Antibody variants against a Streptococcus suis sensor histidine kinase

The target is a sensor histidine kinase from Streptococcus suis, possibly a single domain of it, and the binder is an antibody Fv.

Target sequence: PAVKSLLSSKMLEAQKKGIAISVEVDAEIEPPDLELIEFITILSILLDNAIDAAEQCTNGNIVFAYFQEDDRKIVVVENTTVEDKVSTSHIFEYGHSTKGDNRGIGLANVKAILDSYPKFSISTNSNNHRFVQELVFIDEG

Starting antibody: VH: QVQLVQSGAEVKKPGASVKVSCKASGYLFYNVPIHWVRQAPGQGLEWMGYINPDTGETKYNEKFRGKATMTSDTSASTAYMELSSLRSDDTAVYYCARIRLISPFFRYWGQGTTVTVSS VL: DIVMTQSPSTLSASVGDRVTITCKASQDIDKYLAWYQQKPGKAPKLLISDATRLQSGVPSRFSGSGSGTEFTLTISSLQPDDFATYFCQQAYSYPRTFGQGTKLEIK

Computed backbone of the complex, before any changes:
């Protein structure tokens, strides 16, 4: 539904920009226990950041995976970067941006949303010209 | 839930060919390669290659180049592997397998297809 | 091609035993190694990825260690369900290659 529409739109945008995009979305995943608009906002921000970074690369690449294992709903967004390693110490702070003033609030908003849910988390890793963000949504028992 | 279901066992004579199928289900979007792995009786596992069902891109283990031909039917979510000019040492169980995009390891396996080549 | 060598080829053990299976790669493969369990007539089952990462649904008595060229699968207290054949597999490069297998038998 809404996730499918968002992904289709972002896949088309990436393809128009010459970015290879690989997608894995399992069928019939129960939605995470958060407002749909919040979930879509998180995905949109992560995918936009991935597209922006991959666009800077020759032969940029994006991976998007959304699947469930047991009670964990997992989203992974990976993109190529021109840098071998991107610093992850301050990426969630308000005002942080490498793209200009209007872009410095996206990841801070993601962090703010996730912080209101005790069993949701995001982790970030960067190495070998790759930037990987993993979201874990754990069902409340 | 992700599942890989393979076609049934085959008994063939030397010189014949066989085509094994692998039908995938349980995903909304999927453009990740499907791999093939061979296991001869009482032996270990050998990676044969993969096919990307979306693009048709293939990669073969050089050992099986010319022996195996991998194809796919995206509309049926099915991958195929054809083995030609069968010999008795082609007798094996043939598995299809898939990875999660975030990991290069085979999380999902078909049930296997036994191909027996005998005179 | 990267050669994966397992030892031992066969291991006899009793329920409750701690068992260790080793896998050696012919070159440095970093952490790109998996362990699989296979029972007769069944497809392999992924137990451990990235040398140490236990897969969902796999009992905590299984653990993996190592990096580079030498890797170990450990079962801390053997259970009846654990009698099977175990394979390591590298995913550092193509072609993907497997160890020859270790058959774990009941004593």
């Amino acid at each position: 539904p809404a996730v499918k529409s968002l992904l289709s739109s972002k896949m088309l945008e990436a393809q128009k920009k010459g970015i290879a995009i690989s997608v894995e979305v399992d069928a019939e995943i129960e939605p995470p226990d958060l407002e749909l608009i919040e979930f879509i906002t998180i995905l949109s921000i992560l995918l936009d950041n991935a597209i922006d970074a991959a666009e800077q690369c020759t032969n940029g690449n994006i991976v998007f995976a959304y699947f469930q294992e047991d009670d964990r709903k997992i989203v992974v967004v990976e993109n190529t970067t021109v840098e071998d390693k991107v610093s992850t110490s301050h990426i969630f702070e308000y005002g942080h941006s490498t793209k200009g003033d209007n872009r410095g609030i996206g990841l801070a908003n993601v962090k703010a949303i996730l912080d209101s849910y005790p069993k949701f988390s995001i982790s970030t890793n960067s190495n070998n010209h790759r930037f990987v963000q993993e979201l874990v949504f754990i069902d409340e028992g | 839930q992700v599942q890989l279901v393979q076609s049934g066992a085959e008994v063939k004579k030397p010189g014949a060919s066989v085509k094994v199928s692998c039908k995938a289900s349980g995903y909304l979007f999927y453009n990740v390669p499907i791999h093939w792995v061979r296991q001869a009786p009482g032996q270990g596992l050998e990676w044969m290659g993969y096919i990307n069902p979306d693009t048709g891109e293939t990669k073969y283990n050089e050992k099986f180049r010319g022996k195996a031909t991998m194809t796919s039917d995206t509309s049926a979510s099915t991958a195929y592997m054809e083995l030609s000019s069968l010999r008795s040492d082609d007798t094996a169980v043939y598995y299809c397998a898939r990875i999660r995009l975030i990991s290069p390891f085979f999380r999902y396996w078909g049930q296997g297809t036994t191909v027996t080549v005998s005179s | 091609d990267i050669v994966m060598t397992q030892s031992p080829s066969t291991l006899s053990a009793s329920v409750g035993d701690r068992v260790t299976i080793t896998c050696k790669a012919s070159q440095d493969i970093d952490k790109y190694l998996a362990w699989y369990q296979q029972k007769p007539g069944k497809a392999p089952k992924l137990l451990i990825s990235d040398a140490t990462r236990l897969q969902s649904g796999v009992p905590s008595r299984f653990s993996g260690s190592g990096s580079g060229t030498e890797f170990t699968l450990t079962i801390s207290s053997l259970q009846p369900d654990d009698f099977a054949t175990y394979f390591c597999q590298q995913a550092y490069s193509y072609p993907r290659t497997f160890g020859q297998g270790t058959k774990l038998e009941i004593k």

The site consists mostly of strands, including Ile21 to Val25 and a hydrophobic patch of Val63, Ala65, Phe67 and Val76. It also takes in the helical residues Met11 and Gln15 and acidic residues such as Glu24, Glu69 and Asp70. Target residues carry no prefix, while H: and L: mark the antibody's heavy and light chains, each numbered sequentially.

All structures and outcomes here come from computed predictions of the interface, with no affinity measured. Each candidate is compared with the parent sequence, the best design up to that point.

Q: What does H:Arg107→Tyr do in CDR-H3?

A: The modelled interface deteriorates, so the parent sequence stands. Arginine forms a salt bridge with Glu69, which neutral tyrosine cannot make. That loss is a plausible cause, but the candidate cannot be placed reliably on the target, leaving its contacts unknown.

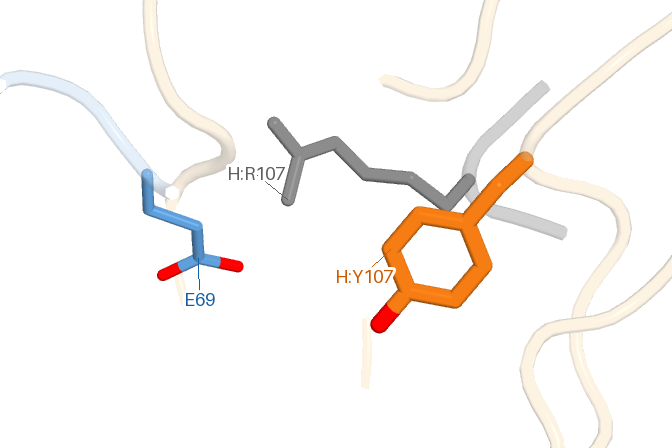
H:Arg107→Tyr is shown with Glu69, with the old side chain gray, the new one orange and the target blue. In every panel, a dashed line is a polar contact in that particular model; the discussion ignores those that don't recur across predictions.

Q: How does H:Leu28→Phe fare in CDR-H1?

A: It is predicted to strengthen binding, and this candidate becomes the parent sequence. The backbone hydrogen bond with Val25 persists, while side-chain packing moves from Val25 to Val23. Nearby, H:Tyr27 settles against Val25 and Asp26, and H:Phe29 trades Lys4, Leu7 and Val23 for Glu24. The larger ring may help by reseating the loop along the strand.

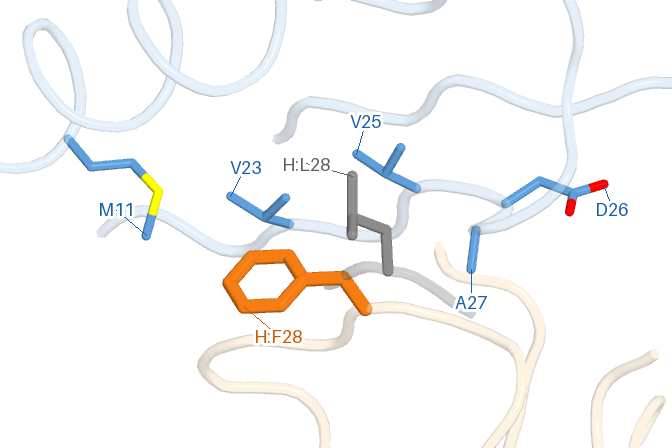
H:Leu28→Phe appears with Met11, Val23, Val25 and Asp26.

Q: What follows from H:Leu101→Phe in CDR-H3?

A: This mutation is computed to be highly unfavorable and is not kept. Leucine lies against Ser22, Val23, Glu24 and Val63, and its backbone hydrogen-bonds to Glu24. No dependable arrangement emerges for the phenylalanine candidate, so a poor fit of the rigid ring is only an inference.

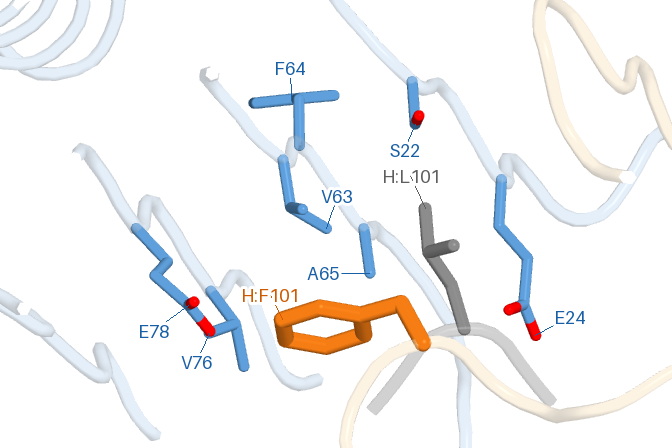
H:Leu101→Phe is drawn with Ser22, Glu24, Val63, Ala65 and Val76.

Q: What about H:Tyr27→His in CDR-H1?

A: The modelled interface improves, and histidine is carried forward. It preserves tyrosine's packing against Glu24, Val25 and Asp26 and adds a hydrogen bond to Glu24, although H:Arg100 stops resting against that residue. The smaller ring probably puts a nitrogen donor within reach of this acidic stretch.

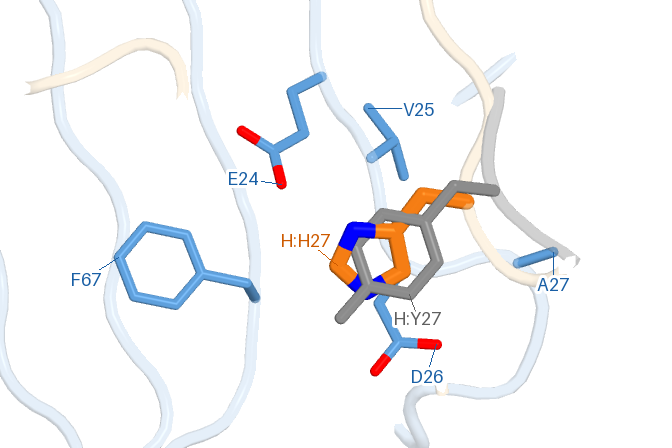
H:Tyr27→His is shown beside Glu24, Val25 and Asp26.

Q: How does H:Ile102→Leu in CDR-H3 compare?

A: Predicted binding is about the same, and the parent sequence keeps isoleucine. Isoleucine contacts Phe67 and Val76, whereas leucine contacts Val63, Val76 and Glu78. The two isomers seem to cover different parts of this largely hydrophobic patch to similar effect.

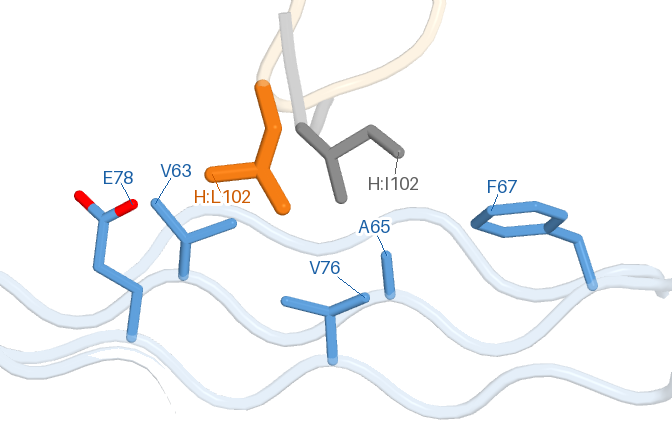
H:Ile102→Leu appears with Val63, Phe67, Val76 and Glu78.

Q: What happens with L:Tyr32→Phe in CDR-L1?

A: The mutation is computed to be roughly neutral and is not adopted. Tyrosine only grazes Arg130, and phenylalanine has no persistent contact with the target. The hydroxyl apparently contributes little at this fringe of the site.

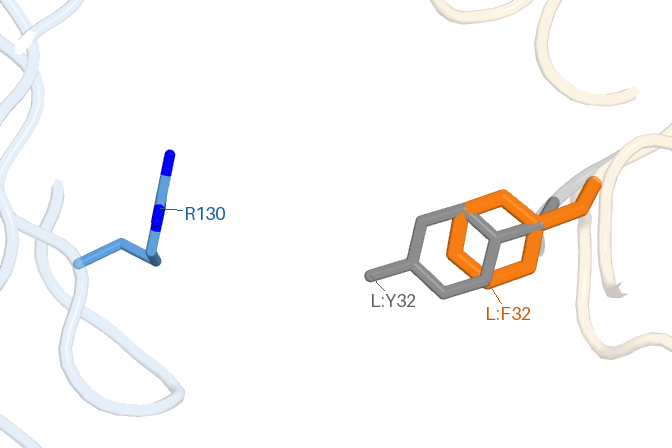
L:Tyr32→Phe is drawn with Arg130.

Q: What is the effect of H:Tyr30→Leu in CDR-H1?

A: It is predicted to diminish binding, so tyrosine stays. Tyrosine rests against Met11 and Ile21 and hydrogen-bonds to Gln15. Leucine keeps the backbone hydrogen bond with Val23 and packs there, but gives up those other contacts, and H:Asn31 loses a hydrogen bond to Ser22. Reaching the helix likely takes a long side chain with a polar tip.

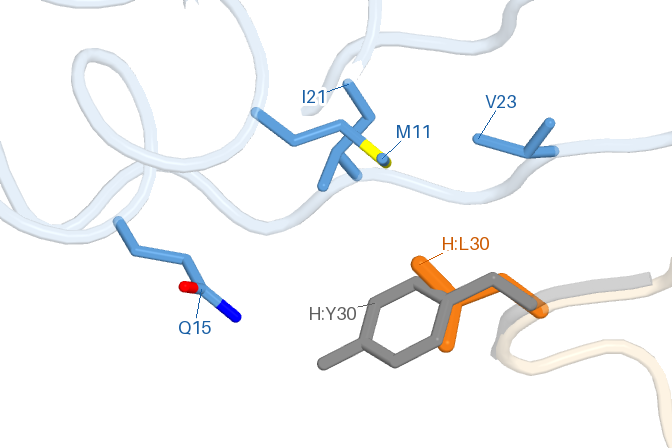
H:Tyr30→Leu is shown with Met11, Gln15, Ile21 and Val23.

Q: What does H:Ile102→Pro do in CDR-H3?

A: Proline is predicted to boost binding and joins the parent sequence. It retains isoleucine's contact with Val76 and drops the one with Phe67, so contacts alone do not explain the gain. Proline restricts the backbone, and it may hold the loop in a suitable shape.

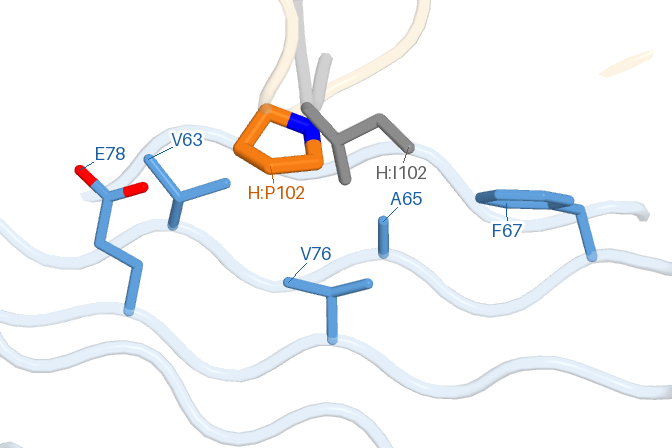
H:Ile102→Pro appears with Val63, Ala65, Phe67 and Val76.

Q: How does H:Leu101→Phe fare with H:His27 and H:Pro102 in place?

A: The modelled interface deteriorates, and leucine remains. The ring still touches Ser22, Glu24 and Val63 and reaches Ala65, but the Val23 contact and the backbone hydrogen bond to Glu24 disappear. Elsewhere, H:Gly26 gains a backbone hydrogen bond with Ala27 and H:Pro102 meets Val132, without making up the difference. The extra bulk may push the loop's backbone out of position.

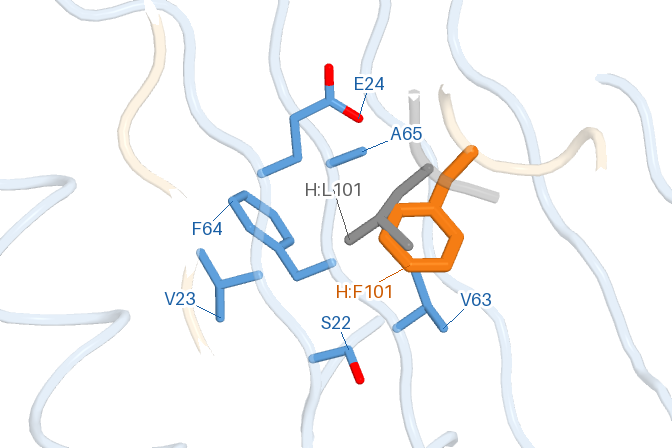
H:Leu101→Phe is drawn with Ser22, Val23, Glu24, Val63 and Ala65.

Q: What about H:Leu101→Ser?

A: Serine is predicted to weaken binding and is set aside. It keeps the backbone hydrogen bond to Glu24 and adds one from its hydroxyl, but leucine's packing is gone. H:His27 also loses its bond to Glu24 and its contacts with Val25 and Asp26, while H:Gly26, H:Val32 and H:Pro102 gain contacts. Together with phenylalanine, this suggests that the position suits a medium-sized hydrophobic side chain.

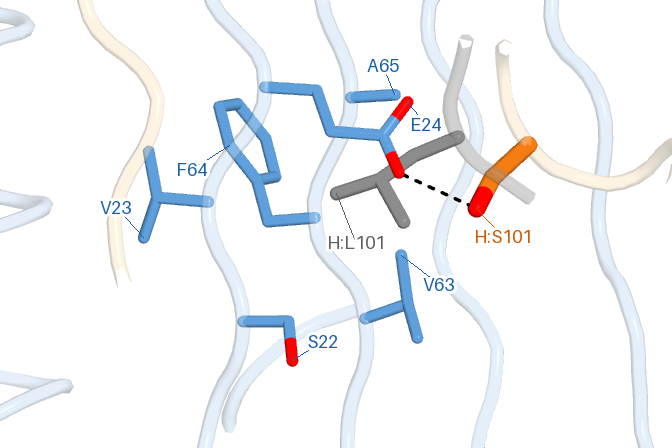
H:Leu101→Ser is shown with Ser22, Val23, Glu24 and Val63.

Q: What follows from H:Pro102→Tyr in CDR-H3?

A: The modelled interface deteriorates sharply, so proline is retained. Both residues touch Val76, and H:Gly26 even gains a backbone hydrogen bond with Ala27, leaving the result unexplained by contacts. Since isoleucine and leucine are tolerated here, tyrosine's bulk may add a cost beyond the loss of proline's rigidity.

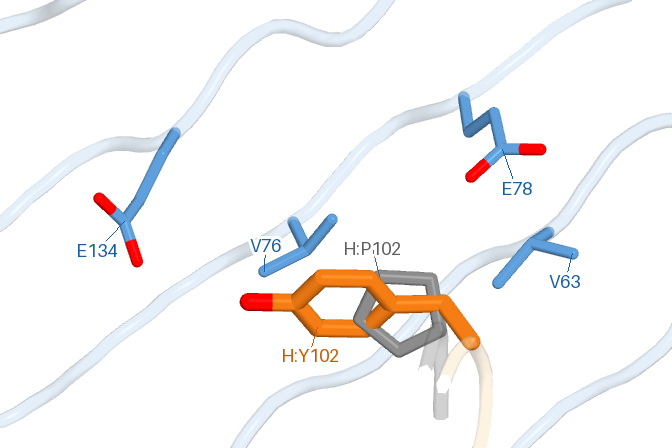
H:Pro102→Tyr appears with Val63, Val76, Glu78 and Glu134.

Q: How does H:Asn31→Asp in CDR-H1 compare?

A: It is computed to be unfavorable, and the parent sequence is unchanged. Asparagine's side chain hydrogen-bonds to Ser22 and to the backbone of Ile21. Aspartate loses these bonds, keeping only the packing and backbone hydrogen bond with Ser22. A likely reason is that its carboxylate, though similar in shape, lacks the amide's hydrogen donor.

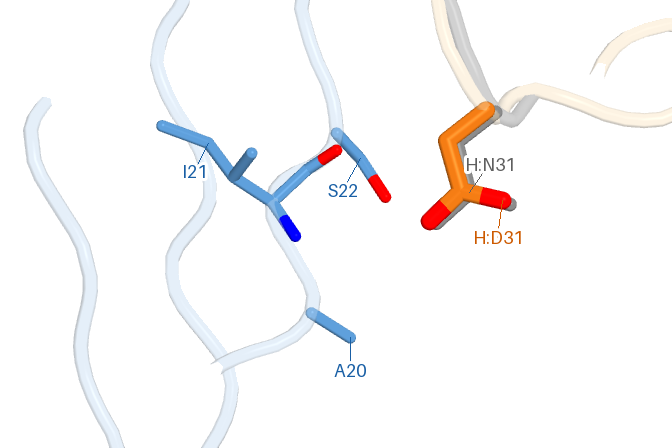
H:Asn31→Asp is drawn with Ala20, Ile21 and Ser22.

Q: What happens with H:Asn31→Tyr?

A: Tyrosine is predicted to weaken binding greatly, and asparagine stays. The backbone bond to Ser22 survives, but asparagine's side-chain bonds give way to a hydrogen bond with Gln15 and packing against Gln15 and Ile21. In addition, L:Arg53 loses its salt bridge with Glu134, and L:Ser56 its contact with Glu69. Accommodating the ring may disturb how the whole antibody sits.

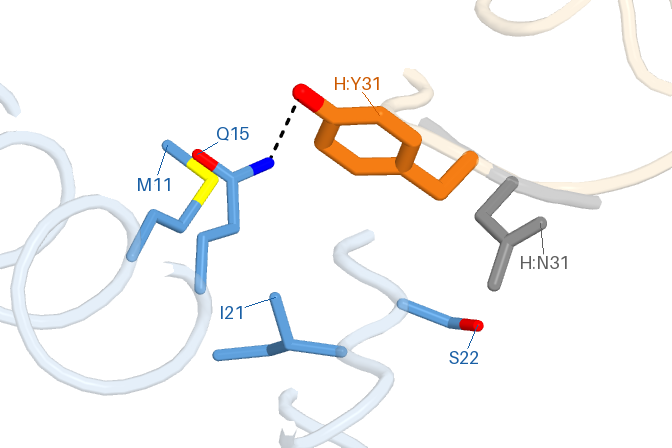
H:Asn31→Tyr is shown with Met11, Gln15, Ile21 and Ser22.

Q: What is the effect of H:Tyr30→Gly in CDR-H1?

A: The mutation is computed to be strongly unfavorable and is not kept. Tyrosine's packing against Met11, its hydrogen bond to Gln15 and its backbone pairing with Val23 all vanish, and glycine merely brushes Val23 and Glu24. The antibody shifts: H:His27 loses its bond to Glu24 and some packing, while H:Phe28 meets Asp26 and H:Phe29 meets Lys4 and Leu7. Because leucine preserves the backbone pairing, glycine's flexibility and missing side chain probably loosen the loop itself.

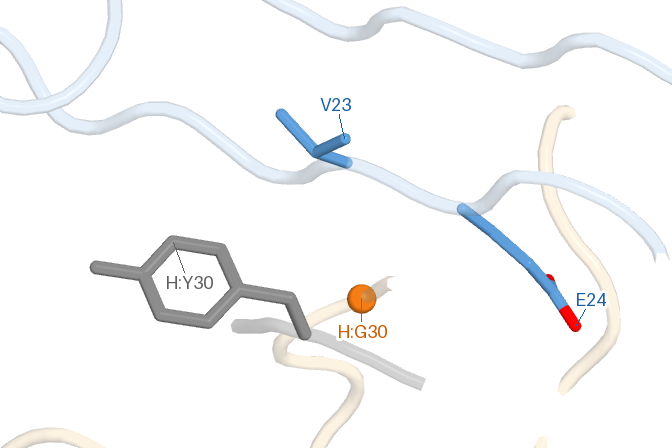
H:Tyr30→Gly appears with Val23 and Glu24, with the old binder laid onto the new pose.

Q: Which design ranks highest overall?

A: It is the one combining H:Leu28→Phe, H:Tyr27→His and H:Ile102→Pro. Its interface is predicted with confidence and ranks far above that of the starting antibody.

Final antibody: VH: QVQLVQSGAEVKKPGASVKVSCKASGHFFYNVPIHWVRQAPGQGLEWMGYINPDTGETKYNEKFRGKATMTSDTSASTAYMELSSLRSDDTAVYYCARIRLPSPFFRYWGQGTTVTVSS VL: DIVMTQSPSTLSASVGDRVTITCKASQDIDKYLAWYQQKPGKAPKLLISDATRLQSGVPSRFSGSGSGTEFTLTISSLQPDDFATYFCQQAYSYPRTFGQGTKLEIK

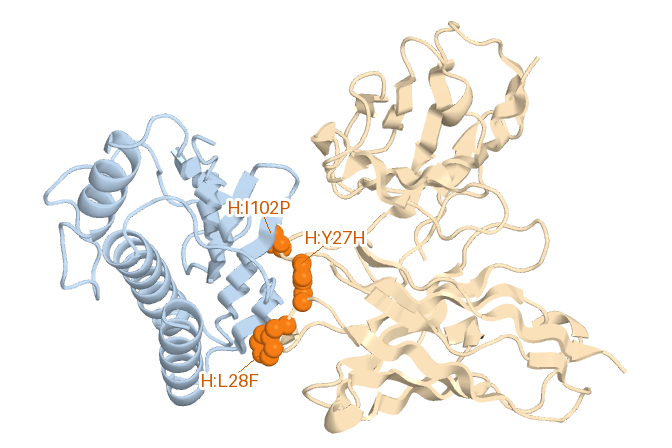
The whole final complex shows the target in pale blue, the binder in pale orange and the side chains that differ from the start as orange spheres.

Q: What does this target want from a binder?

A: The predictions favor a CDR-H1 whose backbone pairs with Val23 and Val25. Along it, they prefer a compact hydrogen-bonding ring at H:His27 for Glu24, an aromatic at H:Phe28 over Val23, a hydroxyl-tipped ring at H:Tyr30 for Met11 and Gln15, and a small amide at H:Asn31 for Ile21 and Ser22.

In CDR-H3, they favor a medium aliphatic side chain at H:Leu101, a compact, rigid residue at H:Pro102 and keeping H:Arg107. Salt bridges from H:Arg100 to Glu69 and from L:Arg53 to Glu134 also feature in the final model, though neither position is varied.

The predictions argue against bulky aromatics at heavy-chain positions 31, 101 and 102, and against tyrosine in place of H:Arg107. They also disfavor replacing H:Asn31 with aspartate and shrinking H:Tyr30 or H:Leu101.